A phenylalanine sits amid a sheet of greasy side chains on this target, an acyloxyacyl hydrolase from Reinekea blandensis (possibly just one domain of it), and both helices of a 63-residue minibinder meet over its ring.

Target: MLIICLQAQAWDREPAIAASVVSLLVWNPMQLNGVGFDQMSDHDFDRTRMLWLWGFDDSIKEWGWLTLEGHLELGFGQTTPTPPDVSIGLTPILEWTVERGPWRGFVETGLGAHYLTRTTHEDRDLSTHFQFGETLGAGARYKNLQLSLRFQHLSNGDIVKPNNGYNFYGIALKFWY

Starting binder: SEREAKIKILKAILRGMSDLLDQSEKIIEENDELSEEEKEVFKAFISATQAAIDEMLDQLDQQ

Co-folded model of the target and the binder:
Amino acid sequence: MLIICLQAQAWDREPAIAASVVSLLVWNPMQLNGVGFDQMSDHDFDRTRMLWLWGFDDSIKEWGWLTLEGHLELGFGQTTPTPPDVSIGLTPILEWTVERGPWRGFVETGLGAHYLTRTTHEDRDLSTHFQFGETLGAGARYKNLQLSLRFQHLSNGDIVKPNNGYNFYGIALKFWY
Amino acid sequence: SEREAKIKILKAILRGMSDLLDQSEKIIEENDELSEEEKEVFKAFISATQAAIDEMLDQLDQQ
């Protein structure tokens, strides 16, 4: 339900509806399923984000040894060094998960939307504040803690040139409660 | 206990988030690409999120 509703809203030309859904999820912390941080880099640029996490109620699909799960990740943070920038991004994440005892290993994929407050950073010209974000990662979860190595590509999809974008890679740490 | 450890970890994360929000507010103020209206939207988001984090920390202190 939530994935379908978010996909429908992403197709809808009314960004105010999407912002309202995000605002309700962010400012209702008793409804959150987790929080986290990520730290990622692209050459000399470092990005640190706080993460808010909403898990979907049930697994999307199970194949015995393999489970497909989903969650929504809201990221807010900063890119440094010069000039520093702030960003907010919303990414539906799919996790392809296997369990071995108390451990869960996974690969994660996602496609999201990001808003960066600057369009230019030294030798980077993003052309637009809005950027698409493609996420690919792998990691493990033990009880409440989840760690992944991830890659995230930001681009404006060649809607406006130049489209230098970012290729971030690093780690994400998530605490599920 | 395991519960006490989980609470300590969550508090540490929430405090780190609060510190990041403080830093982000300064970056927003110094941004020269945003209008004053756009800056106020980001500051309102930061302020609301800080209030939510403070409430969560207060609830965890009662554990």
């Amino acid at each position: 339900m939530l994935i379908i509703c978010l996909q429908a809203q992403a197709w809808d030309r009314e960004p105010a509806i999407a912002a309202s859904v995000v605002s309700l999820l962010v400012w209702n912390p008793m409804q959150l399923n987790g929080v986290g941080f990520d730290q990622m880099s692209d050459h000399d640029f470092d990005r640190t984000r706080m993460l808010w996490l909403w898990g979907f109620d049930d697994s999307i699909k199970e194949w015995g040894w393999l489970t497909l799960e989903g969650h929504l990740e809201l990221g807010f943070g900063q890119t440094t060094p010069t000039p520093p920038d702030v960003s907010i991004g919303l990414t539906p994440i799919l996790e392809w998960t296997v369990e071995r005892g108390p451990w869960r290993g996974f690969v994660e994929t996602g496609l999201g939307a990001h808003y960066l407050t600057r369009t230019t950073h030294e030798d980077r010209d993003l052309s637009t504040h809005f950027q698409f974000g493609e996420t690919l990662g792998a990691g493990a979860r033990y009880k409440n803690l989840q760690l992944s190595l991830r890659f995230q590509h930001l681009s404006n999809g060649d809607i406006v040139k130049p489209n230098n974008g970012y290729n971030f890679y690093g780690i994400a740490l998530k605490f599920w409660y | 206990s395991e519960r006490e450890a989980k609470i300590k970890i969550l508090k540490a994360i929430l405090r780190g988030m609060s510190d990041l929000l403080d830093q982000s507010e300064k970056i927003i103020e110094e941004n020269d690409e945003l209008s004053e209206e756009e800056k106020e939207v980001f500051k309102a988001f930061i302020s609301a999120t800080q209030a939510a984090i403070d409430e969560m920390l207060d609830q965890l202190d009662q554990q």

That ring is the target's Phe76. A loop between the binder's helices lies against the target's Thr117, Arg118 and Thr119. Every structure and binding effect here comes from computation, not measurement. Each design is compared with the parent sequence, meaning the best one so far.

Q: What does asparagine in place of Ser24, in the first helix, do?

A: Predicted binding is stronger. Serine touches the target's Phe76, while the longer asparagine also reaches Gly77 and Val86, plausibly filling spare room. This design becomes the parent sequence.

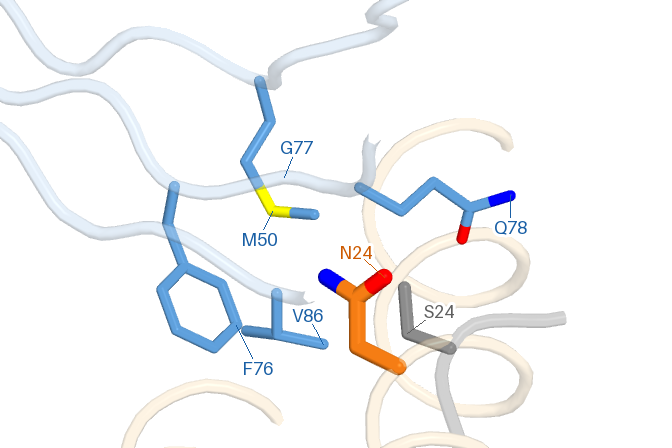
Asparagine (orange, new) in place of Ser24 (gray, old), with the target's Phe76, Gly77 and Val86 in blue. Dashes in these pictures mark polar contacts in a single prediction; some don't hold up in repeat predictions, and the text doesn't count them.

Q: How about lysine in place of Ala51 and proline in place of Met56, both in the second helix?

A: The pair weakens predicted binding. Position 51 has no steady partner either way. Proline loses methionine's faint touch on the target's Tyr177, which the binder's Leu10 also leaves. Proline lacks a backbone NH and may disturb the helix, though the swaps are not separated.

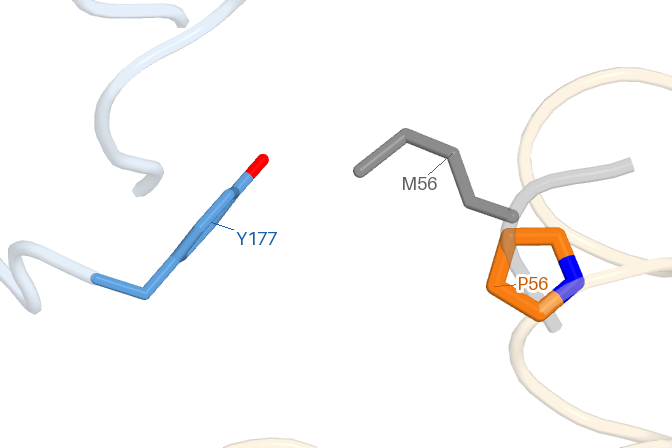
Proline in place of Met56, near the target's Tyr177.

Q: What follows from tryptophan in place of Asn31 and leucine in place of Glu33, in the loop?

A: Predicted binding is far weaker, and the binder cannot be placed reliably. In the parent sequence, Asn31 hydrogen-bonds to the target's Thr117 and Glu33 forms a salt bridge with Arg118. Hydrophobic replacements seem poorly suited to this polar patch.

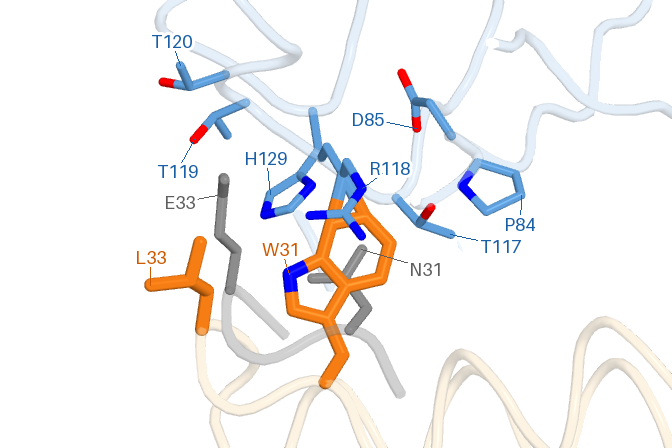
Tryptophan in place of Asn31 and leucine in place of Glu33, by the target's Thr117 and Arg118.

Q: Suppose the second helix takes alanine in place of Val41 and serine in place of Thr49?

A: Stronger binding is predicted, and both swaps carry forward. Position 41 has no steady contact before or after, and serine rests against the target's Trp52 as threonine does. The binder's Glu38 gains a hydrogen bond to the target's Tyr115. Shedding two beta-branched residues may ease the helix, but neither swap can be credited alone.

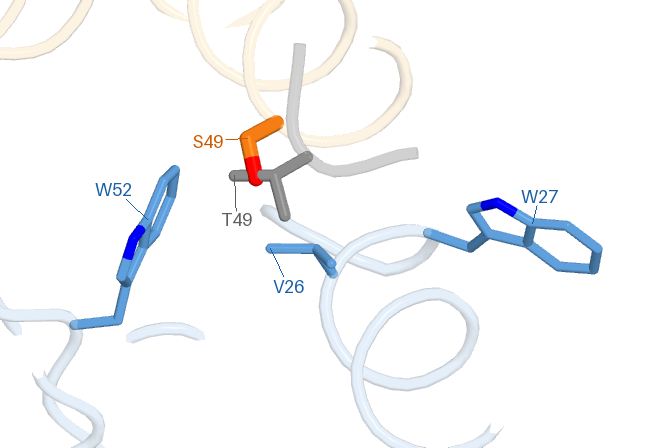
Serine in place of Thr49, beside the target's Trp52.

Q: Does aspartate in place of Glu37, in the second helix, matter?

A: Predicted binding is about the same, so the parent sequence stays. Glutamate has no steady partner, and aspartate lies near the target's Glu14, a meeting of like charges with no evident cost.

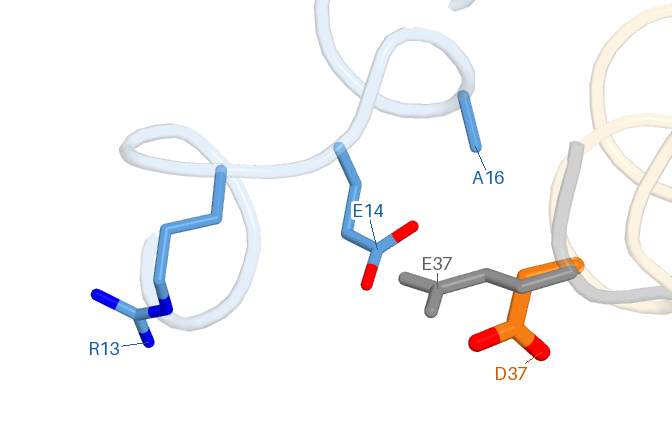
Aspartate in place of Glu37, near the target's Glu14.

Q: What about isoleucine in place of Met17, in the first helix, with aspartate in place of Glu33?

A: Together they make predicted binding far weaker. Isoleucine keeps methionine's target partners, Val35, Phe37, Met50 and Trp52, though its branched shape may fit them differently. The shorter aspartate retains the salt bridge to Arg118 but loses the hydrogen bond to Thr119's backbone. The binder's Asp32 also loses its salt bridge, and its Ser49 and Ile53 leave the target's Trp52. Either swap could be responsible.

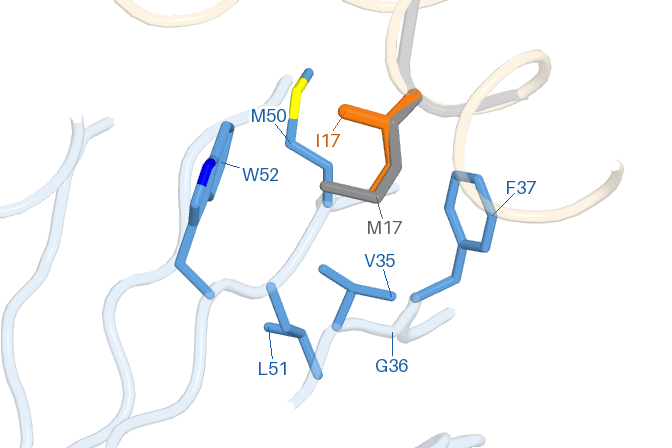
Isoleucine in place of Met17, among the target's Val35, Phe37, Met50 and Trp52.

Q: What happens with serine in place of Asn24 and, in the loop, isoleucine in place of Leu34?

A: Predicted binding is stronger, making this the parent sequence. The restored serine gives up the target's Gly77 and Val86, while isoleucine touches Thr117 as leucine does. The binder's Phe42 gains the target's Val86 and Ile88, and its Glu33 adds a hydrogen bond to Thr119. Isoleucine may seat the loop better, but it is not tested alone. Asparagine's extra contacts are dispensable in this combination.

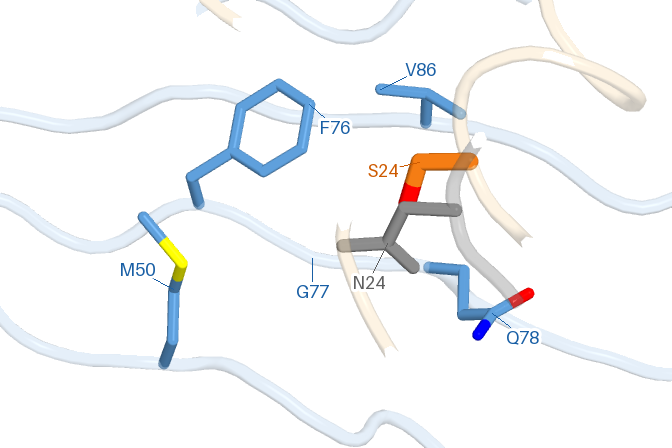
Serine in place of Asn24, by the target's Phe76, Gly77 and Val86.

Q: How does the binder fare with aspartate in place of Leu20 and asparagine in place of Ala48, one in each helix?

A: Its predicted binding is weaker. Leucine lies against the target's Arg49, Met50 and Gln78, whereas aspartate trades that packing for hydrogen bonds to Gln78. These may not repay the cost of taking a charge out of water. Position 48 merely exchanges a light touch on the target's Ser23 for one on Trp27.

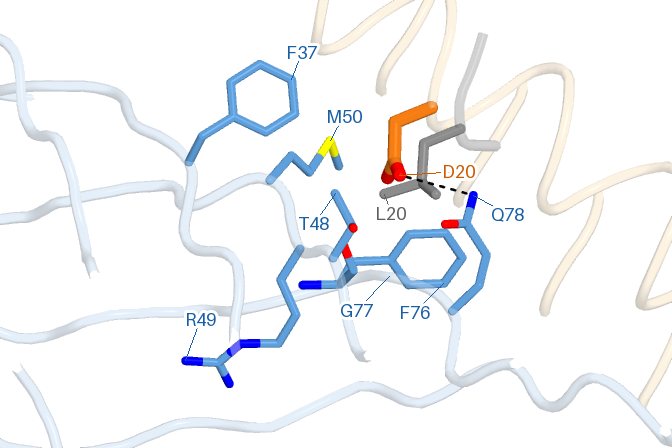
Aspartate in place of Leu20, near the target's Arg49, Met50 and Gln78.

Q: And alanine in place of Lys6, early in the first helix, with glutamine in place of Glu55, late in the second?

A: Predicted binding hardly moves, and neither swap is kept. Lysine's hydrogen bond to the target's Asn144 gives way to an alanine contact with Phe175, while position 55 has no steady partner. That peripheral bond appears replaceable.

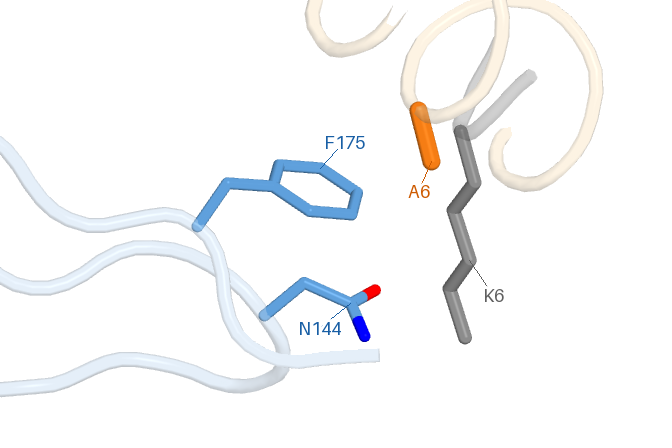
Alanine in place of Lys6, near the target's Asn144 and Phe175.

Q: What comes of tryptophan in place of Ser24 and phenylalanine in place of Ile27, both in the first helix?

A: Far weaker binding is predicted, and the binder shifts. Tryptophan spreads over the target's Thr48, Arg49, Met50, Phe76 and Gly77. Phenylalanine only grazes Gln78, whereas isoleucine also lies against Pro84, Asp85 and Val86. Farther along, the binder's Ile9 and Ile13 lose the target's Leu145 and Phe37, respectively. The added bulk probably levers the helix out of position.

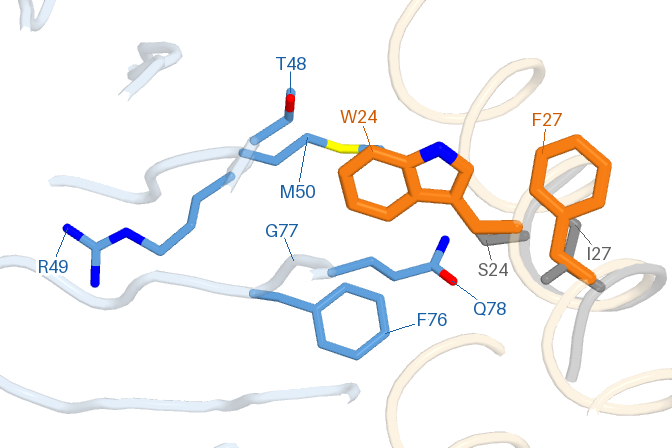
Tryptophan in place of Ser24 and phenylalanine in place of Ile27, with the old binder laid onto the new pose by the target's Phe76 and Gln78.

Q: What is the effect of glutamate in place of Gln23 and serine in place of Ala44, one in each helix?

A: Predicted binding is essentially unchanged, leaving the parent sequence as it is. Position 23 brushes the target's Gln78 either way, and serine drops alanine's faint contact with the target's Ala19. Both positions look marginal.

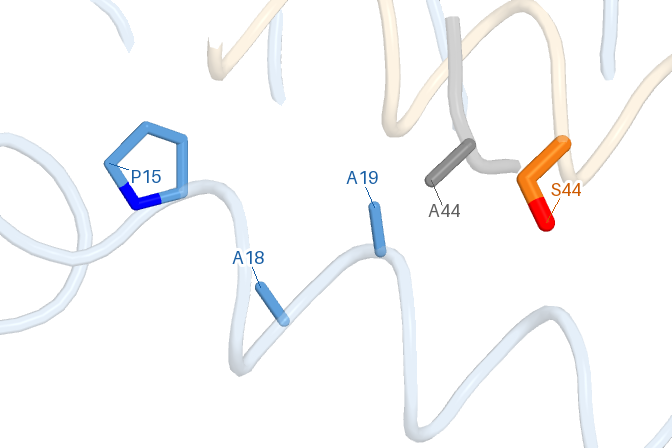
Serine in place of Ala44, near the target's Ala19.

Q: Suppose the first helix has serine in place of Met17 and phenylalanine in place of Leu20?

A: This design's predicted binding is far weaker. Serine keeps the target's Met50 but abandons Val35, Phe37 and Trp52, likely leaving a hydrophobic gap. Phenylalanine loses Arg49 and gains Thr48, Phe76 and Gly77, yet the binder's Lys6 and Ile9 lose the target's Asn144 and Leu145. A gap and added bulk could both unsettle the helix.

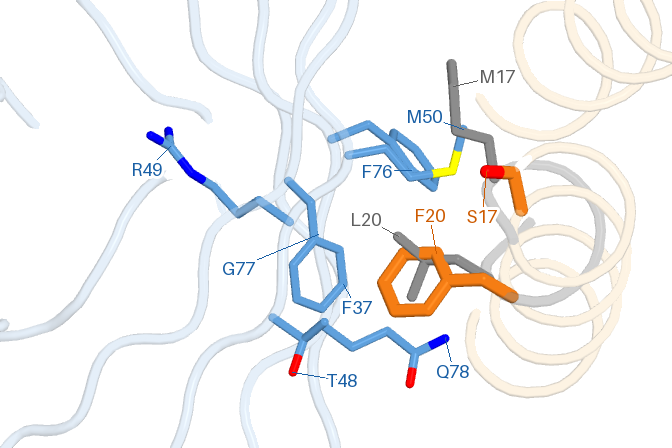
Serine in place of Met17 and phenylalanine in place of Leu20, by the target's Phe37, Met50 and Phe76.

Q: How about methionine in place of Ile9 and tyrosine in place of Ala52, one in each helix?

A: Predicted binding stays about level, so the swaps are dropped. Methionine keeps isoleucine's contacts with the target's Leu145 and Phe175. Tyrosine exchanges the target's Val26 for Leu32 and Trp52, suggesting room for a ring but no need for one.

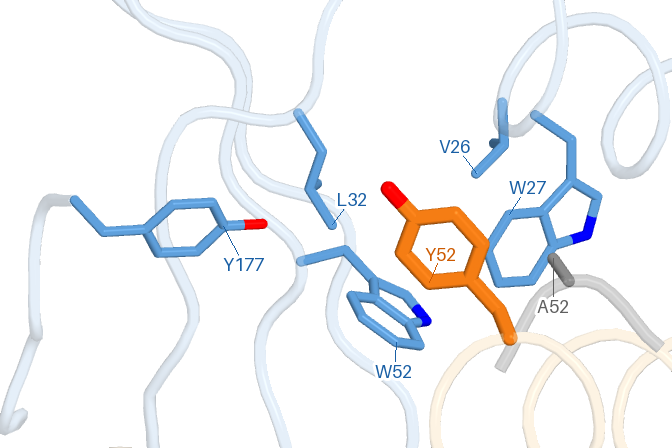
Tyrosine in place of Ala52, near the target's Val26, Leu32 and Trp52.

Q: What does methionine in place of Phe45, in the second helix, do by itself?

A: It weakens predicted binding. The ring reaches the target's Val22, Met50, Leu74, Phe76 and Ile88, while methionine retains only Phe76 and Ile88. A broad, flat side chain seems to fill this hydrophobic hollow better than a thin, flexible one.

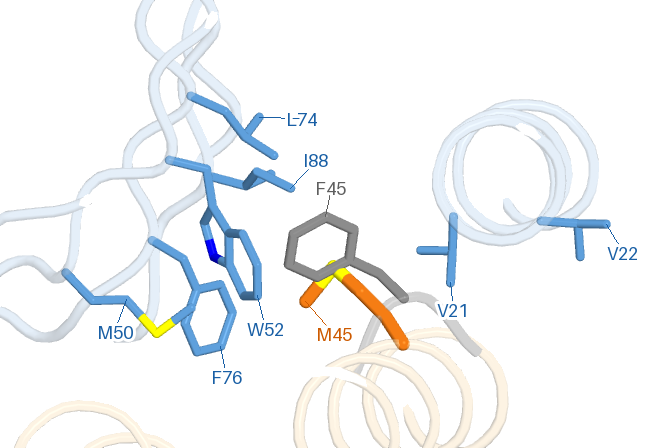
Methionine in place of Phe45, among the target's Val22, Met50, Leu74, Phe76 and Ile88.

Q: What of leucine in place of Phe45 together with leucine in place of Ala48?

A: Predicted binding is again weaker. Leu45 touches only the target's Phe76, which fits a preference for the ring. Leu48 settles against the target's Ser23 and Trp27 without rescuing the design, and the binder's Glu33 loses its salt bridge to Arg118.

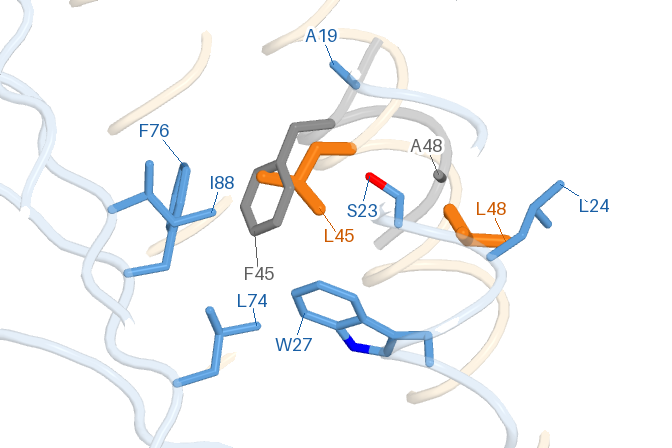
Leucine in place of both Phe45 and Ala48, by the target's Phe76, Ser23 and Trp27.

Q: Does arginine in place of Glu30, at the end of the first helix, make a difference?

A: No real change in binding is predicted, and the parent sequence stands. Both side chains only skim the target's Arg118, probably too lightly for their charge to matter.

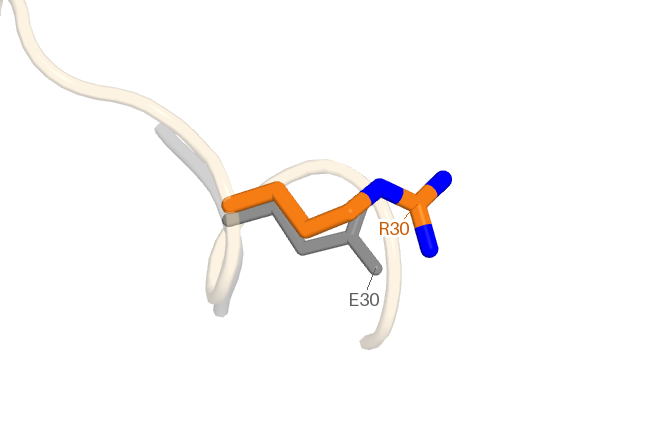
Arginine in place of Glu30, with no target residue close enough to be drawn.

Q: What about arginine in place of Glu33 with phenylalanine in place of Ala48?

A: Predicted binding is far weaker, with no dependable placement of the binder. Glutamate pairs with the target's Arg118 and hydrogen-bonds to Thr119, and arginine would likely be repelled there. A ring at position 48, where alanine just grazes the target's Ser23, might also crowd the interface.

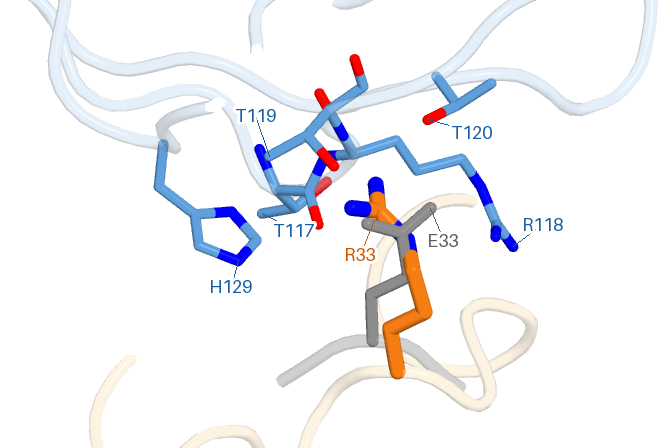
Arginine in place of Glu33, laid onto the earlier pose by the target's Arg118 and Thr119.

Q: What follows from tyrosine in place of Ile28, in the first helix, and histidine in place of Asp32, in the loop?

A: The swaps leave predicted binding far weaker. Tyrosine scarcely reaches the target's Val86, against which isoleucine rests, and histidine loses aspartate's salt bridge to Arg118. The binder's Glu33 loses its bridge too, and its Ile13 and Met17 leave the target's Phe37, so the disturbance seems to spread.

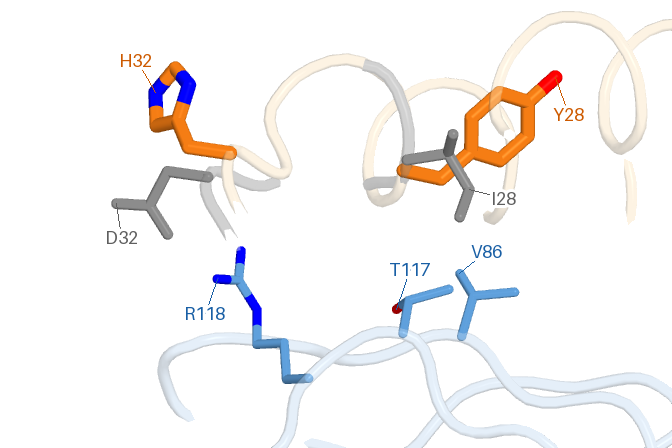
Tyrosine in place of Ile28 and histidine in place of Asp32, by the target's Val86 and Arg118.

Q: How does the loop take serine in place of Asn31 and lysine in place of Glu33?

A: Far weaker binding is predicted, and the binder's position is uncertain. Serine may be too short for asparagine's hydrogen bonds to the target's Thr117, while lysine replaces Arg118's acidic partner with a like charge. Every design that alters Glu33 does far worse, though each carries a second swap.

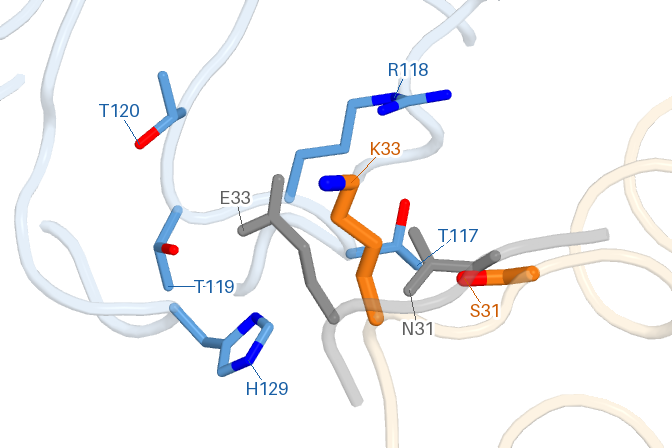
Serine in place of Asn31 and lysine in place of Glu33, by the target's Thr117 and Arg118.

The best design overall has isoleucine in place of Leu34, alanine in place of Val41 and serine in place of Thr49. Its predicted binding is far stronger than the starting binder's, and its interface is modelled with confidence.

Best sequence: SEREAKIKILKAILRGMSDLLDQSEKIIEENDEISEEEKEAFKAFISASQAAIDEMLDQLDQQ

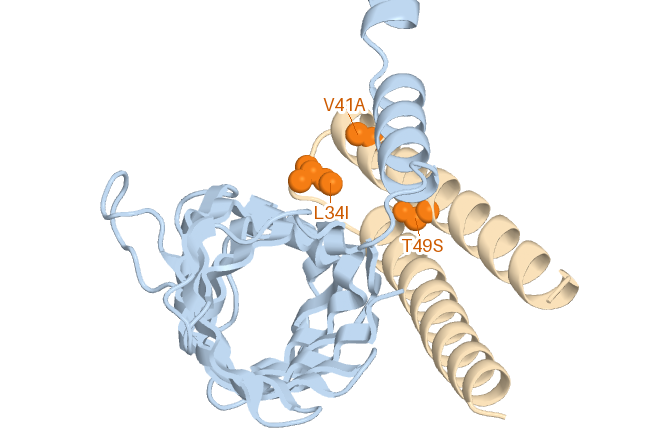
The final complex, with the target pale blue, the binder pale orange and side chains that differ from the start as orange spheres.

The predictions favor a binder that covers the hydrophobic sheet with well-fitted side chains. Phenylalanine at 45 is the clearest preference, joining the binder's Leu21, Phe42 and Ile46 around the target's Phe76. Paired swaps also point to methionine at 17, leucine at 20 and isoleucine at 27 and 28. Position 24 suits a small polar residue, and the best design combines Ile34 with small side chains at 41 and 49.

In the loop, the predictions favor Asn31 for hydrogen bonding to the target's Thr117, and acidic Asp32 and Glu33 facing its Arg118. Binder positions 6, 9, 23, 30, 37, 44, 52 and 55 appear tolerant of the swaps tried. The changes to avoid are those that accompany weaker predicted binding: new rings at 20, 24, 27 or 28, a charge at 20, a shrunken side chain at 17 or 45, proline in the second helix, and a shorter, hydrophobic or positive residue at 33.